Biochemist: The target is small ribosomal subunit protein uS8, from the PVC group.

Target sequence: MSLSDPIADLLTRIRNAKSARHRFVVFRPSKVKLAVIKVLQENGFVGECLVNEEKREARLFLKYANGREPVLKGLKRMSSPSARQYVGYLEIPIVYGGMGVAIVSTSKGIRDGKAARRDRLGGELLCVVW

Starting minibinder: GLEEEEIILIEMIIELKEEIVKKMKENAGNPDEENEEDIKILQQDVAVLEEDLAENILKRLKKEEQQ

Co-folded model of the target and the binder:
Amino acid sequence: MSLSDPIADLLTRIRNAKSARHRFVVFRPSKVKLAVIKVLQENGFVGECLVNEEKREARLFLKYANGREPVLKGLKRMSSPSARQYVGYLEIPIVYGGMGVAIVSTSKGIRDGKAARRDRLGGELLCVVW
Amino acid sequence: GLEEEEIILIEMIIELKEEIVKKMKENAGNPDEENEEDIKILQQDVAVLEEDLAENILKRLKKEEQQ
């Protein structure tokens, strides 16, 4: 069944897999989801992502410390279809003093908050992770 | 030869199987309910990845037969 907020669906699937200690998450890929995942990968929160285009299915590998502690501690959906949140580049939140990451949809693509701020790009604040 | 996706799956399967062995050794010496549950979850994840790998290999072999 299609969801009205595919990013929220992805974050929920990650959260559920993390809670169950699964080593990967199954989800239906989309351009936006894969772009969010790329930011998570670049920031060291998650591992490889394998896409099966024929089945329209993807697997995202999660990272754990000591076999049990997830590297990705938490995720929060910020902007939603019913209540969009837009920020200027100076308004992008700094998550836990820089230990977490804001993910922003900008005119030049989906970026983490540090990159968006450096490039003076604001946009839609999609989520924050830590 | 092996494709990049197959290499990644093999590496992940090996990593998970090594973790299963480690937890089984820990549990044999010092039984731990959480380790037993972790072993179950890891075994489920390995089974899924092994199925993915088998599908990828069969697809590649079919393609090679047609060439």

Structural biologist: Every structure and every effect on binding here is computed by a predictive model, not measured.

Biochemist: What happens on changing the binder's leucine 49 to valine, in helix 2?

Structural biologist: The mutant is predicted to bind worse. Leu49 rests against the target's Phe24 and Phe61. Valine still reaches both rings but, being shorter, probably fills the space beside them less well. The starting design remains the incumbent, our best so far.

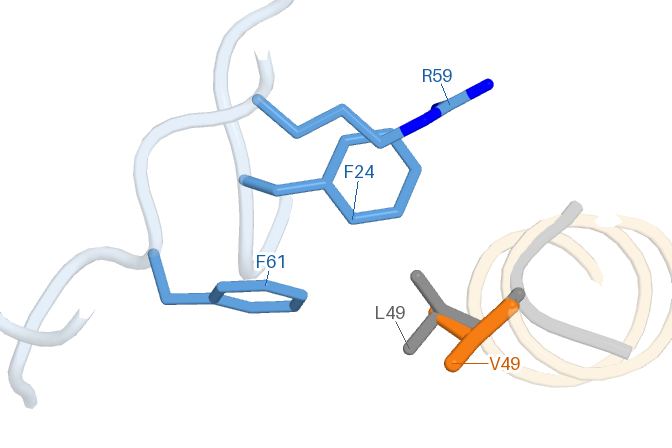
Leucine 49 to valine, with the old side chain gray, the new one orange, and target Phe24, Arg59 and Phe61 blue. Throughout, dashed lines are the polar contacts of just the one model drawn; the description keeps to bonds found in a majority of the models.

Biochemist: And methionine 12 to tyrosine, in helix 1?

Structural biologist: That is predicted to improve binding. Met12 lies against target Phe61. Tyrosine preserves that contact, leans on target Glu48 and hydrogen bonds to its backbone. A ring tipped with a hydroxyl seems to suit this spot, where a hydrophobic surface adjoins an available strand backbone. Tyr12 is carried forward.

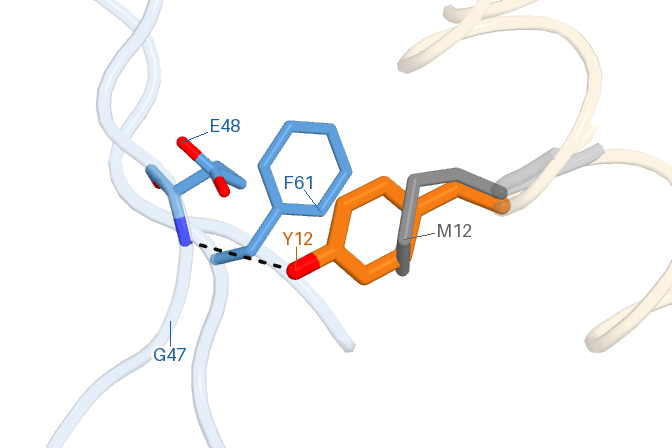
Methionine 12 to tyrosine, beside target Gly47, Glu48 and Phe61.

Biochemist: What about isoleucine 41 to aspartate, in helix 2?

Structural biologist: Predicted affinity falls sharply. Ile41 sits against the target's loop residues Arg21 and His22, whereas aspartate finds no lasting partner. Binder Asp45 also loses its hold on target His22 and the Arg23 backbone, suggesting that isoleucine's nonpolar bulk helps seat the loop for those hydrogen bonds. Ile41 stays.

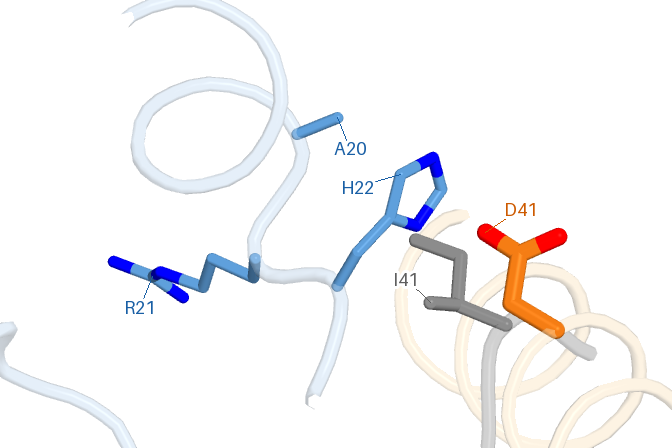
Isoleucine 41 to aspartate, with target Ala20, Arg21 and His22.

Biochemist: How does valine 48 to threonine fare, further along that helix?

Structural biologist: Predicted binding is essentially unchanged. Both side chains touch target Phe24, and their similar branched shapes may explain why a hydroxyl can stand in for a methyl group. The incumbent keeps valine.

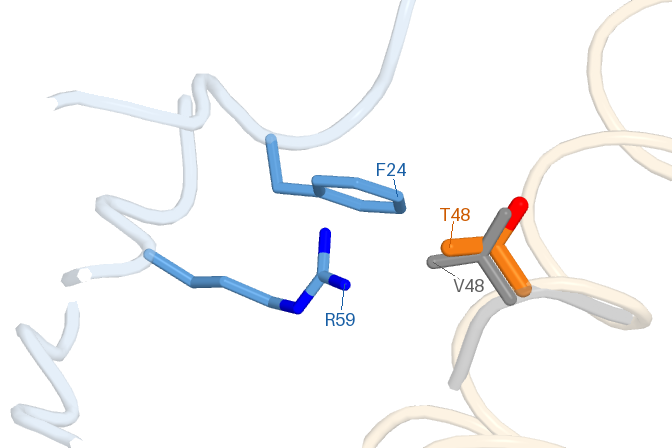
Valine 48 to threonine, near target Phe24 and Arg59.

Biochemist: Suppose we combine glutamate 34 to histidine, asparagine 35 to phenylalanine and leucine 42 to phenylalanine, all in helix 2?

Structural biologist: That gives a large predicted loss. In the incumbent, Glu34 forms a salt bridge with target Arg21 and touches target Arg68, to which binder Asn35 hydrogen bonds. Neither replacement holds a contact, although Phe42 meets target Arg23 as leucine does. Binder Asp38 and Ile41 also let go of Arg21. Depriving the arginines of polar partners is a plausible cause, but the substitutions cannot be judged separately. None is kept.

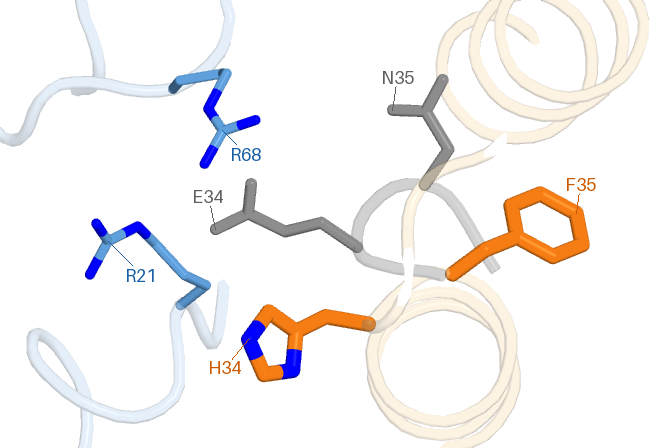
Glutamate 34 to histidine and asparagine 35 to phenylalanine, with target Arg21 and Arg68.

Biochemist: What does leucine 49 to phenylalanine do?

Structural biologist: It is predicted to weaken binding greatly, and the mutant cannot be placed reliably on the target. Since valine also falls short, I infer that the space beside target Phe24 and Phe61 suits leucine's size and shape. Leu49 is retained.

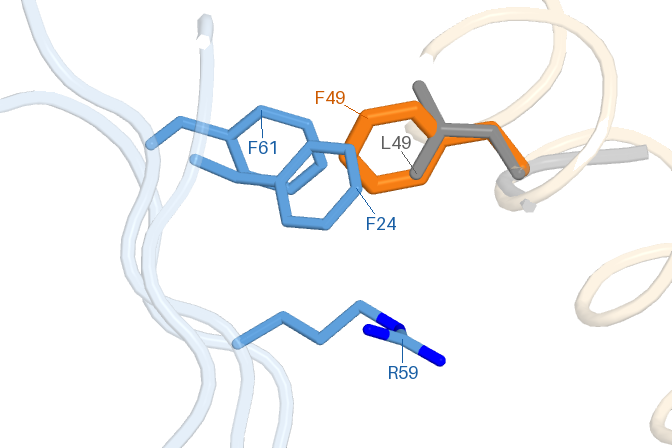
Leucine 49 to phenylalanine, laid onto the incumbent's pose beside target Phe24, Arg59 and Phe61.

Biochemist: How about leucine 16 to threonine in helix 1, with asparagine 35 to valine and leucine 42 to valine in helix 2?

Structural biologist: Together they are predicted to impair binding. Both leucines lie against target Arg23; Val42 still does, but Thr16 only grazes it. Val35 cannot make asparagine's hydrogen bond to target Arg68. Elsewhere, binder Ile8 and Tyr12 lose target Glu48, binder Lys23 approaches the similarly charged Arg23, and binder Leu49 gains contact with target Arg59. The binder may be shifting, though no single substitution can be blamed. The incumbent stands.

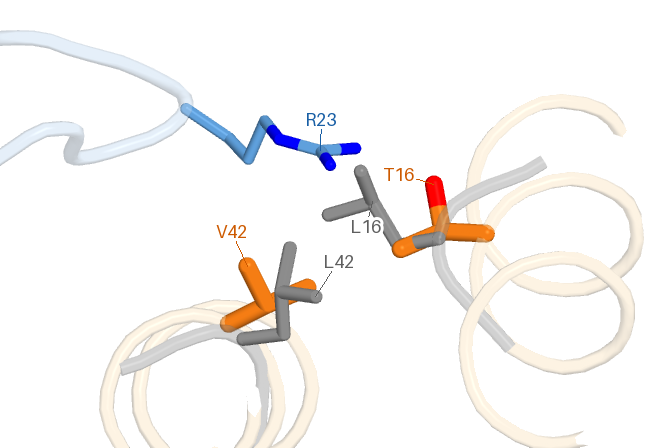
Leucine 42 to valine and leucine 16 to threonine, around target Arg23.

Biochemist: And isoleucine 8 to glutamine, in helix 1?

Structural biologist: This mutant is predicted to bind far worse. Ile8 nestles against Glu48 and Leu50 on a target strand. The glutamine complex is too uncertain to read, but a flexible polar amide is probably a poor cover for that surface. Isoleucine remains.

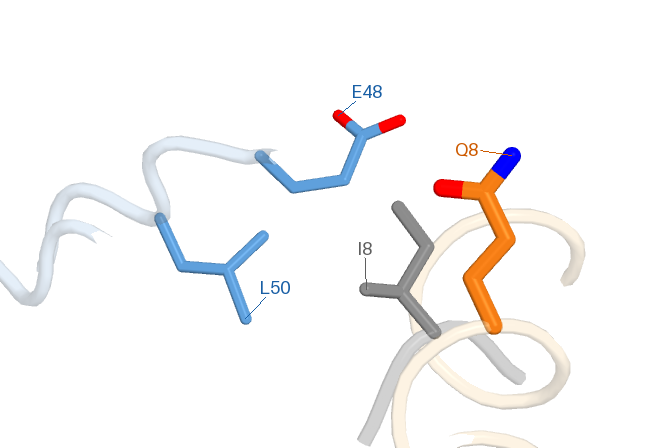
Isoleucine 8 to glutamine, overlaid on the incumbent's pose with target Glu48 and Leu50.

Biochemist: What comes of tyrosine 12 to glutamate?

Structural biologist: Predicted affinity falls. Glutamate still touches target Phe61 but loses tyrosine's contact with target Glu48, including the backbone hydrogen bond. That supports the value of the ring and hydroxyl, and repulsion between the acids may contribute. Tyr12 stays.

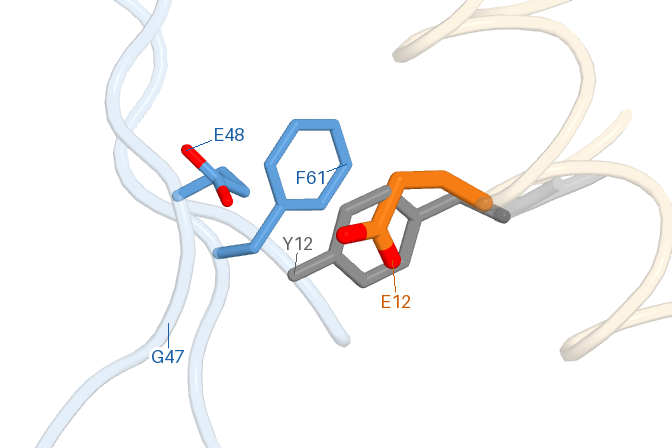
Tyrosine 12 to glutamate, beside target Gly47, Glu48 and Phe61.

Biochemist: And aspartate 45 to glutamate, in the middle of helix 2?

Structural biologist: It is predicted to impair binding severely. Asp45 fits against target His22 and Phe24, hydrogen bonding to His22 and the backbone of target Arg23. Glutamate yields no dependable arrangement. The charge is the same, so the extra methylene likely pushes the carboxylate out of position. Aspartate is kept.

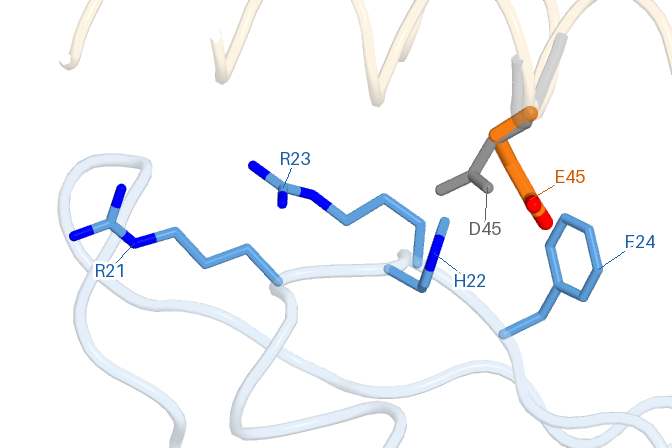
Aspartate 45 to glutamate, placed on the incumbent's pose with target Arg21, His22, Arg23 and Phe24.

Biochemist: What about leucine 9 to phenylalanine, in helix 1?

Structural biologist: The predicted loss is large, so leucine stays. Either side chain lies against target Leu50, and the contacts do not explain the difference.

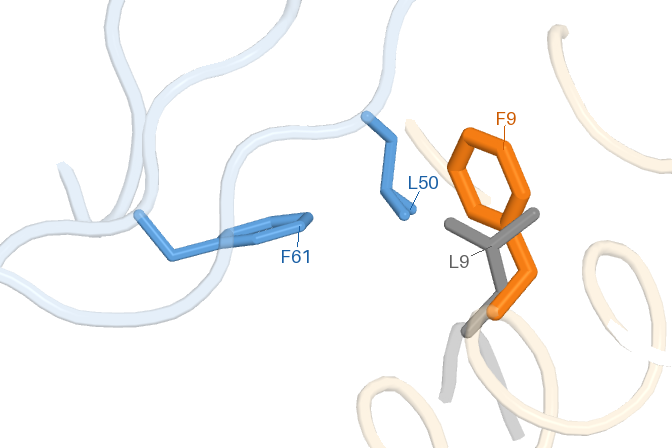
Leucine 9 to phenylalanine, near target Leu50 and Phe61.

Biochemist: Take aspartate 45 to tryptophan, glutamate 55 to glutamine and lysine 59 to arginine, along helix 2. What follows?

Structural biologist: Predicted affinity drops steeply, with no trustworthy placement of the binder. Tryptophan cannot reproduce Asp45's compact hydrogen bonding to the target loop. Glutamine removes the charge that pairs Glu55 with target Lys55, while arginine preserves the one that pairs Lys59 with target Glu54. Position 45 is a suspect, given the glutamate result, but its share is not isolated here. All are discarded.

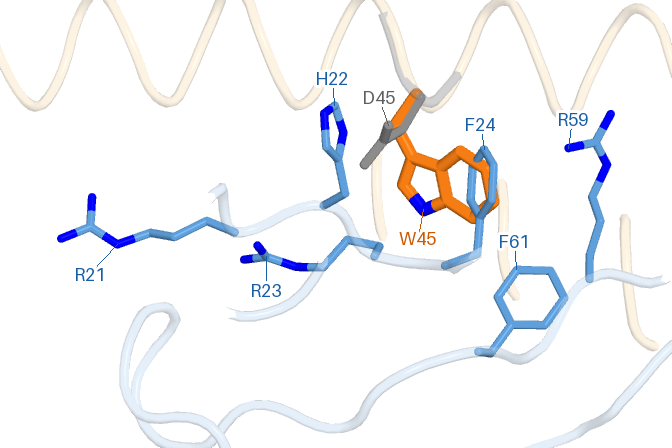
Aspartate 45 to tryptophan, laid onto the incumbent's pose near target His22, Arg23, Phe24 and Phe61.

Biochemist: And lysine 23 to tyrosine in helix 1, plus asparagine 35 to arginine and aspartate 52 to proline in helix 2?

Structural biologist: The combination is predicted to bind much worse, and its contacts are uncertain. Replacing Lys23 removes a positive charge near target Arg68, but Arg35 introduces one in place of a hydrogen bond partner for that residue. Proline gives up Asp52's salt bridge to target Arg59 and may distort the helix. Any of these could matter, and the incumbent is unchanged.

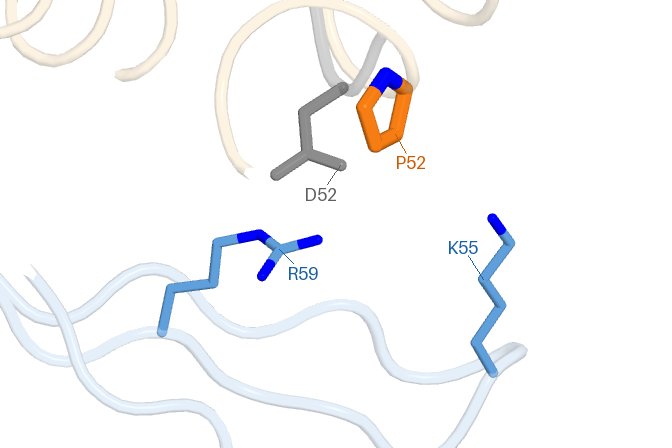
Aspartate 52 to proline, superposed on the incumbent's pose with target Lys55 and Arg59.

Biochemist: How does glutamate 19 to leucine turn out, in helix 1?

Structural biologist: It is predicted to weaken binding substantially. Glu19 forms a salt bridge with target Arg23, while the mutant has no convincing bound orientation. A hydrophobic side chain may be unsuited to these polar surroundings, which need not mean the charge itself is essential. Leucine is not adopted.

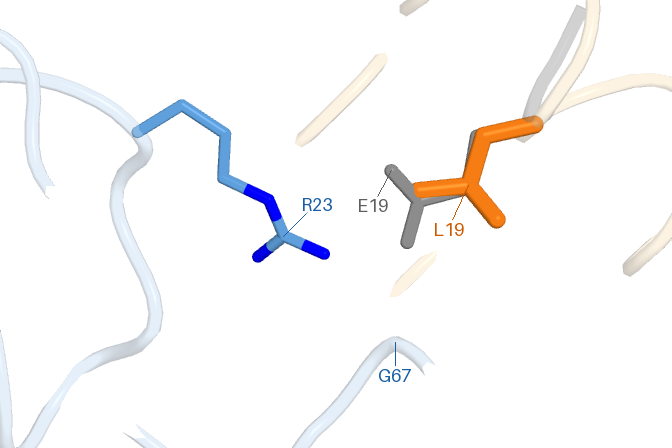
Glutamate 19 to leucine, overlaid on the incumbent's pose near target Arg23 and Gly67.

Biochemist: What about asparagine 30 to alanine, in the loop between the helices?

Structural biologist: Predicted affinity holds about level. Neither residue engages the target consistently. The salt bridge from binder Glu34 to target Arg21 disappears at no evident cost, so it may be dispensable on its own. The incumbent keeps Asn30.

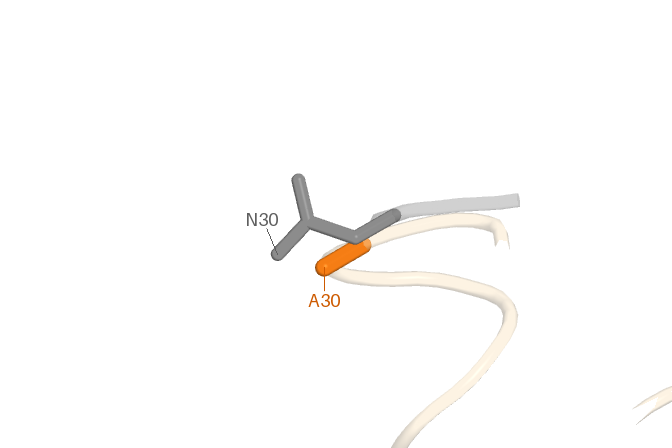
Asparagine 30 to alanine, with no target residue near enough to draw.

Biochemist: And leucine 9 to alanine?

Structural biologist: That brings a heavy predicted loss and leaves the binder's position in doubt. Alanine is probably too short to cover target Leu50 as Leu9 does. With phenylalanine also disfavored, the site seems to call for an intermediate size, and leucine remains.

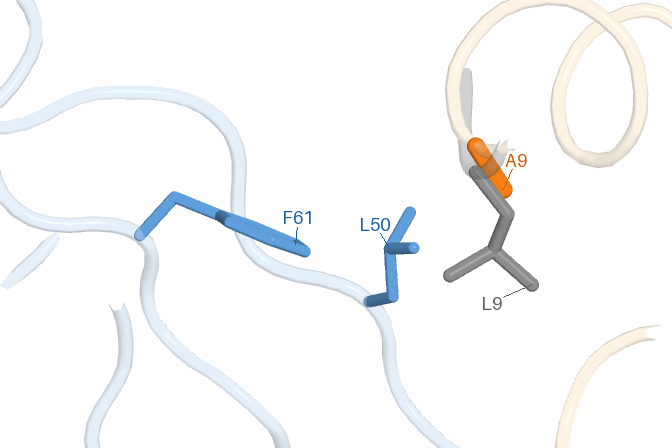
Leucine 9 to alanine, placed on the incumbent's pose beside target Leu50 and Phe61.

Biochemist: What happens with glutamate 4 to arginine, near the start of helix 1?

Structural biologist: It is predicted to strengthen binding. Glu4 has no regular target partner, whereas arginine forms a salt bridge with target Glu48. Its long, positive side chain appears to extend the interface to an acid that glutamate would repel. Arg4 joins Tyr12 in the incumbent.

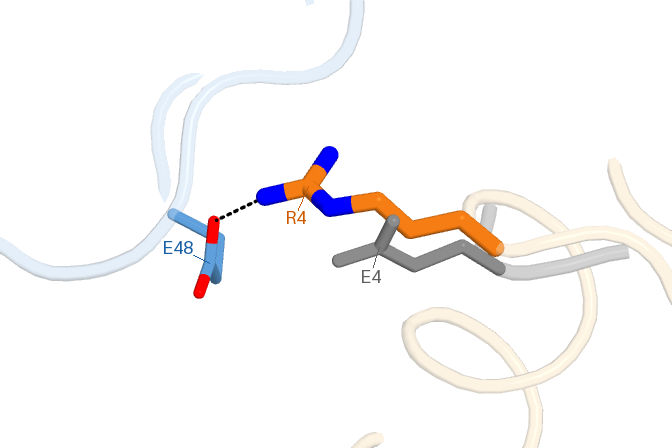
Glutamate 4 to arginine, with target Glu48.

Biochemist: And leucine 16 to threonine with glutamate 19 to glutamine in helix 1, plus valine 48 to aspartate in helix 2?

Structural biologist: The set gives a predicted gain and is carried forward. Thr16 keeps leucine's contact with target Arg23 and adds a hydrogen bond. Gln19 gives up the salt bridge to Arg23 and merely brushes target Gly67, but binder Glu15 now pairs with that arginine. Asp48 retains valine's contact with target Phe24 and adds a salt bridge to target Arg59. Binder Asp45 also settles against Arg23, and Leu49 against Arg59. Better partnering of these arginines may explain the result, but no substitution earns the credit alone; Thr16 also appears in a losing combination.

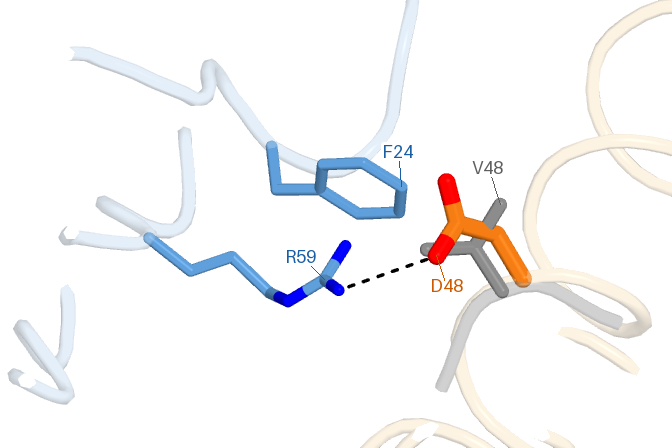
Valine 48 to aspartate, beside target Phe24 and Arg59.

Biochemist: Which design comes out best overall?

Structural biologist: That last mutant, which is predicted to bind far better than the start and has a confidently modelled interface. It carries Arg4, Tyr12, Thr16, Gln19 and Asp48.

Final sequence: GLEREEIILIEYIIETKEQIVKKMKENAGNPDEENEEDIKILQQDVADLEEDLAENILKRLKKEEQQ

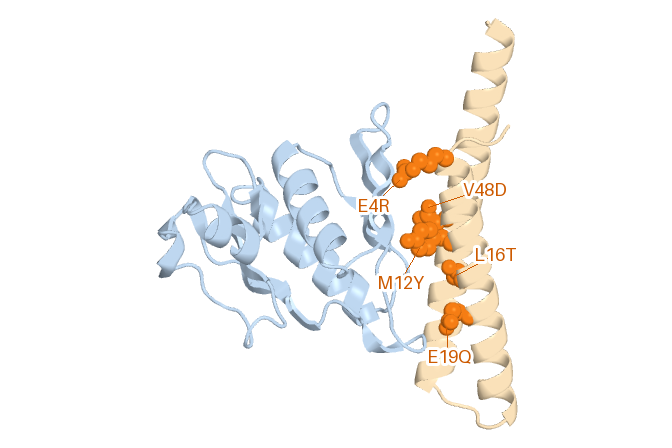
The whole final complex, with the target pale blue, the binder pale orange and side chains that differ from the start as orange spheres.

Biochemist: So what does this target want from a binder?

Structural biologist: The predictions favor closely fitted hydrophobic side chains over the target's strands: Ile8 and Leu9 on target Leu50, and Leu49 on target Phe24 and Phe61. Tyr12 adds a ring against Phe61 and a hydrogen bond to the backbone of target Glu48, whose charge binder Arg4 complements. At the target's His22 loop, they favor nonpolar Ile41 and the short carboxylate of Asp45.

Around that core, they favor acidic or polar partners for the target's arginines: binder Glu34 and Asp38 for Arg21 and Arg68, Asn35 for Arg68, Glu15 and Thr16 for Arg23, and Asp48 and Asp52 for Arg59. That advice rests on modelled contacts and combined substitutions, so it is less certain for any one position.

They argue against shrinking or enlarging the binder's Leu9 or Leu49, lengthening Asp45, making positions 8 or 41 polar, and placing glutamate at 12 or leucine at 19.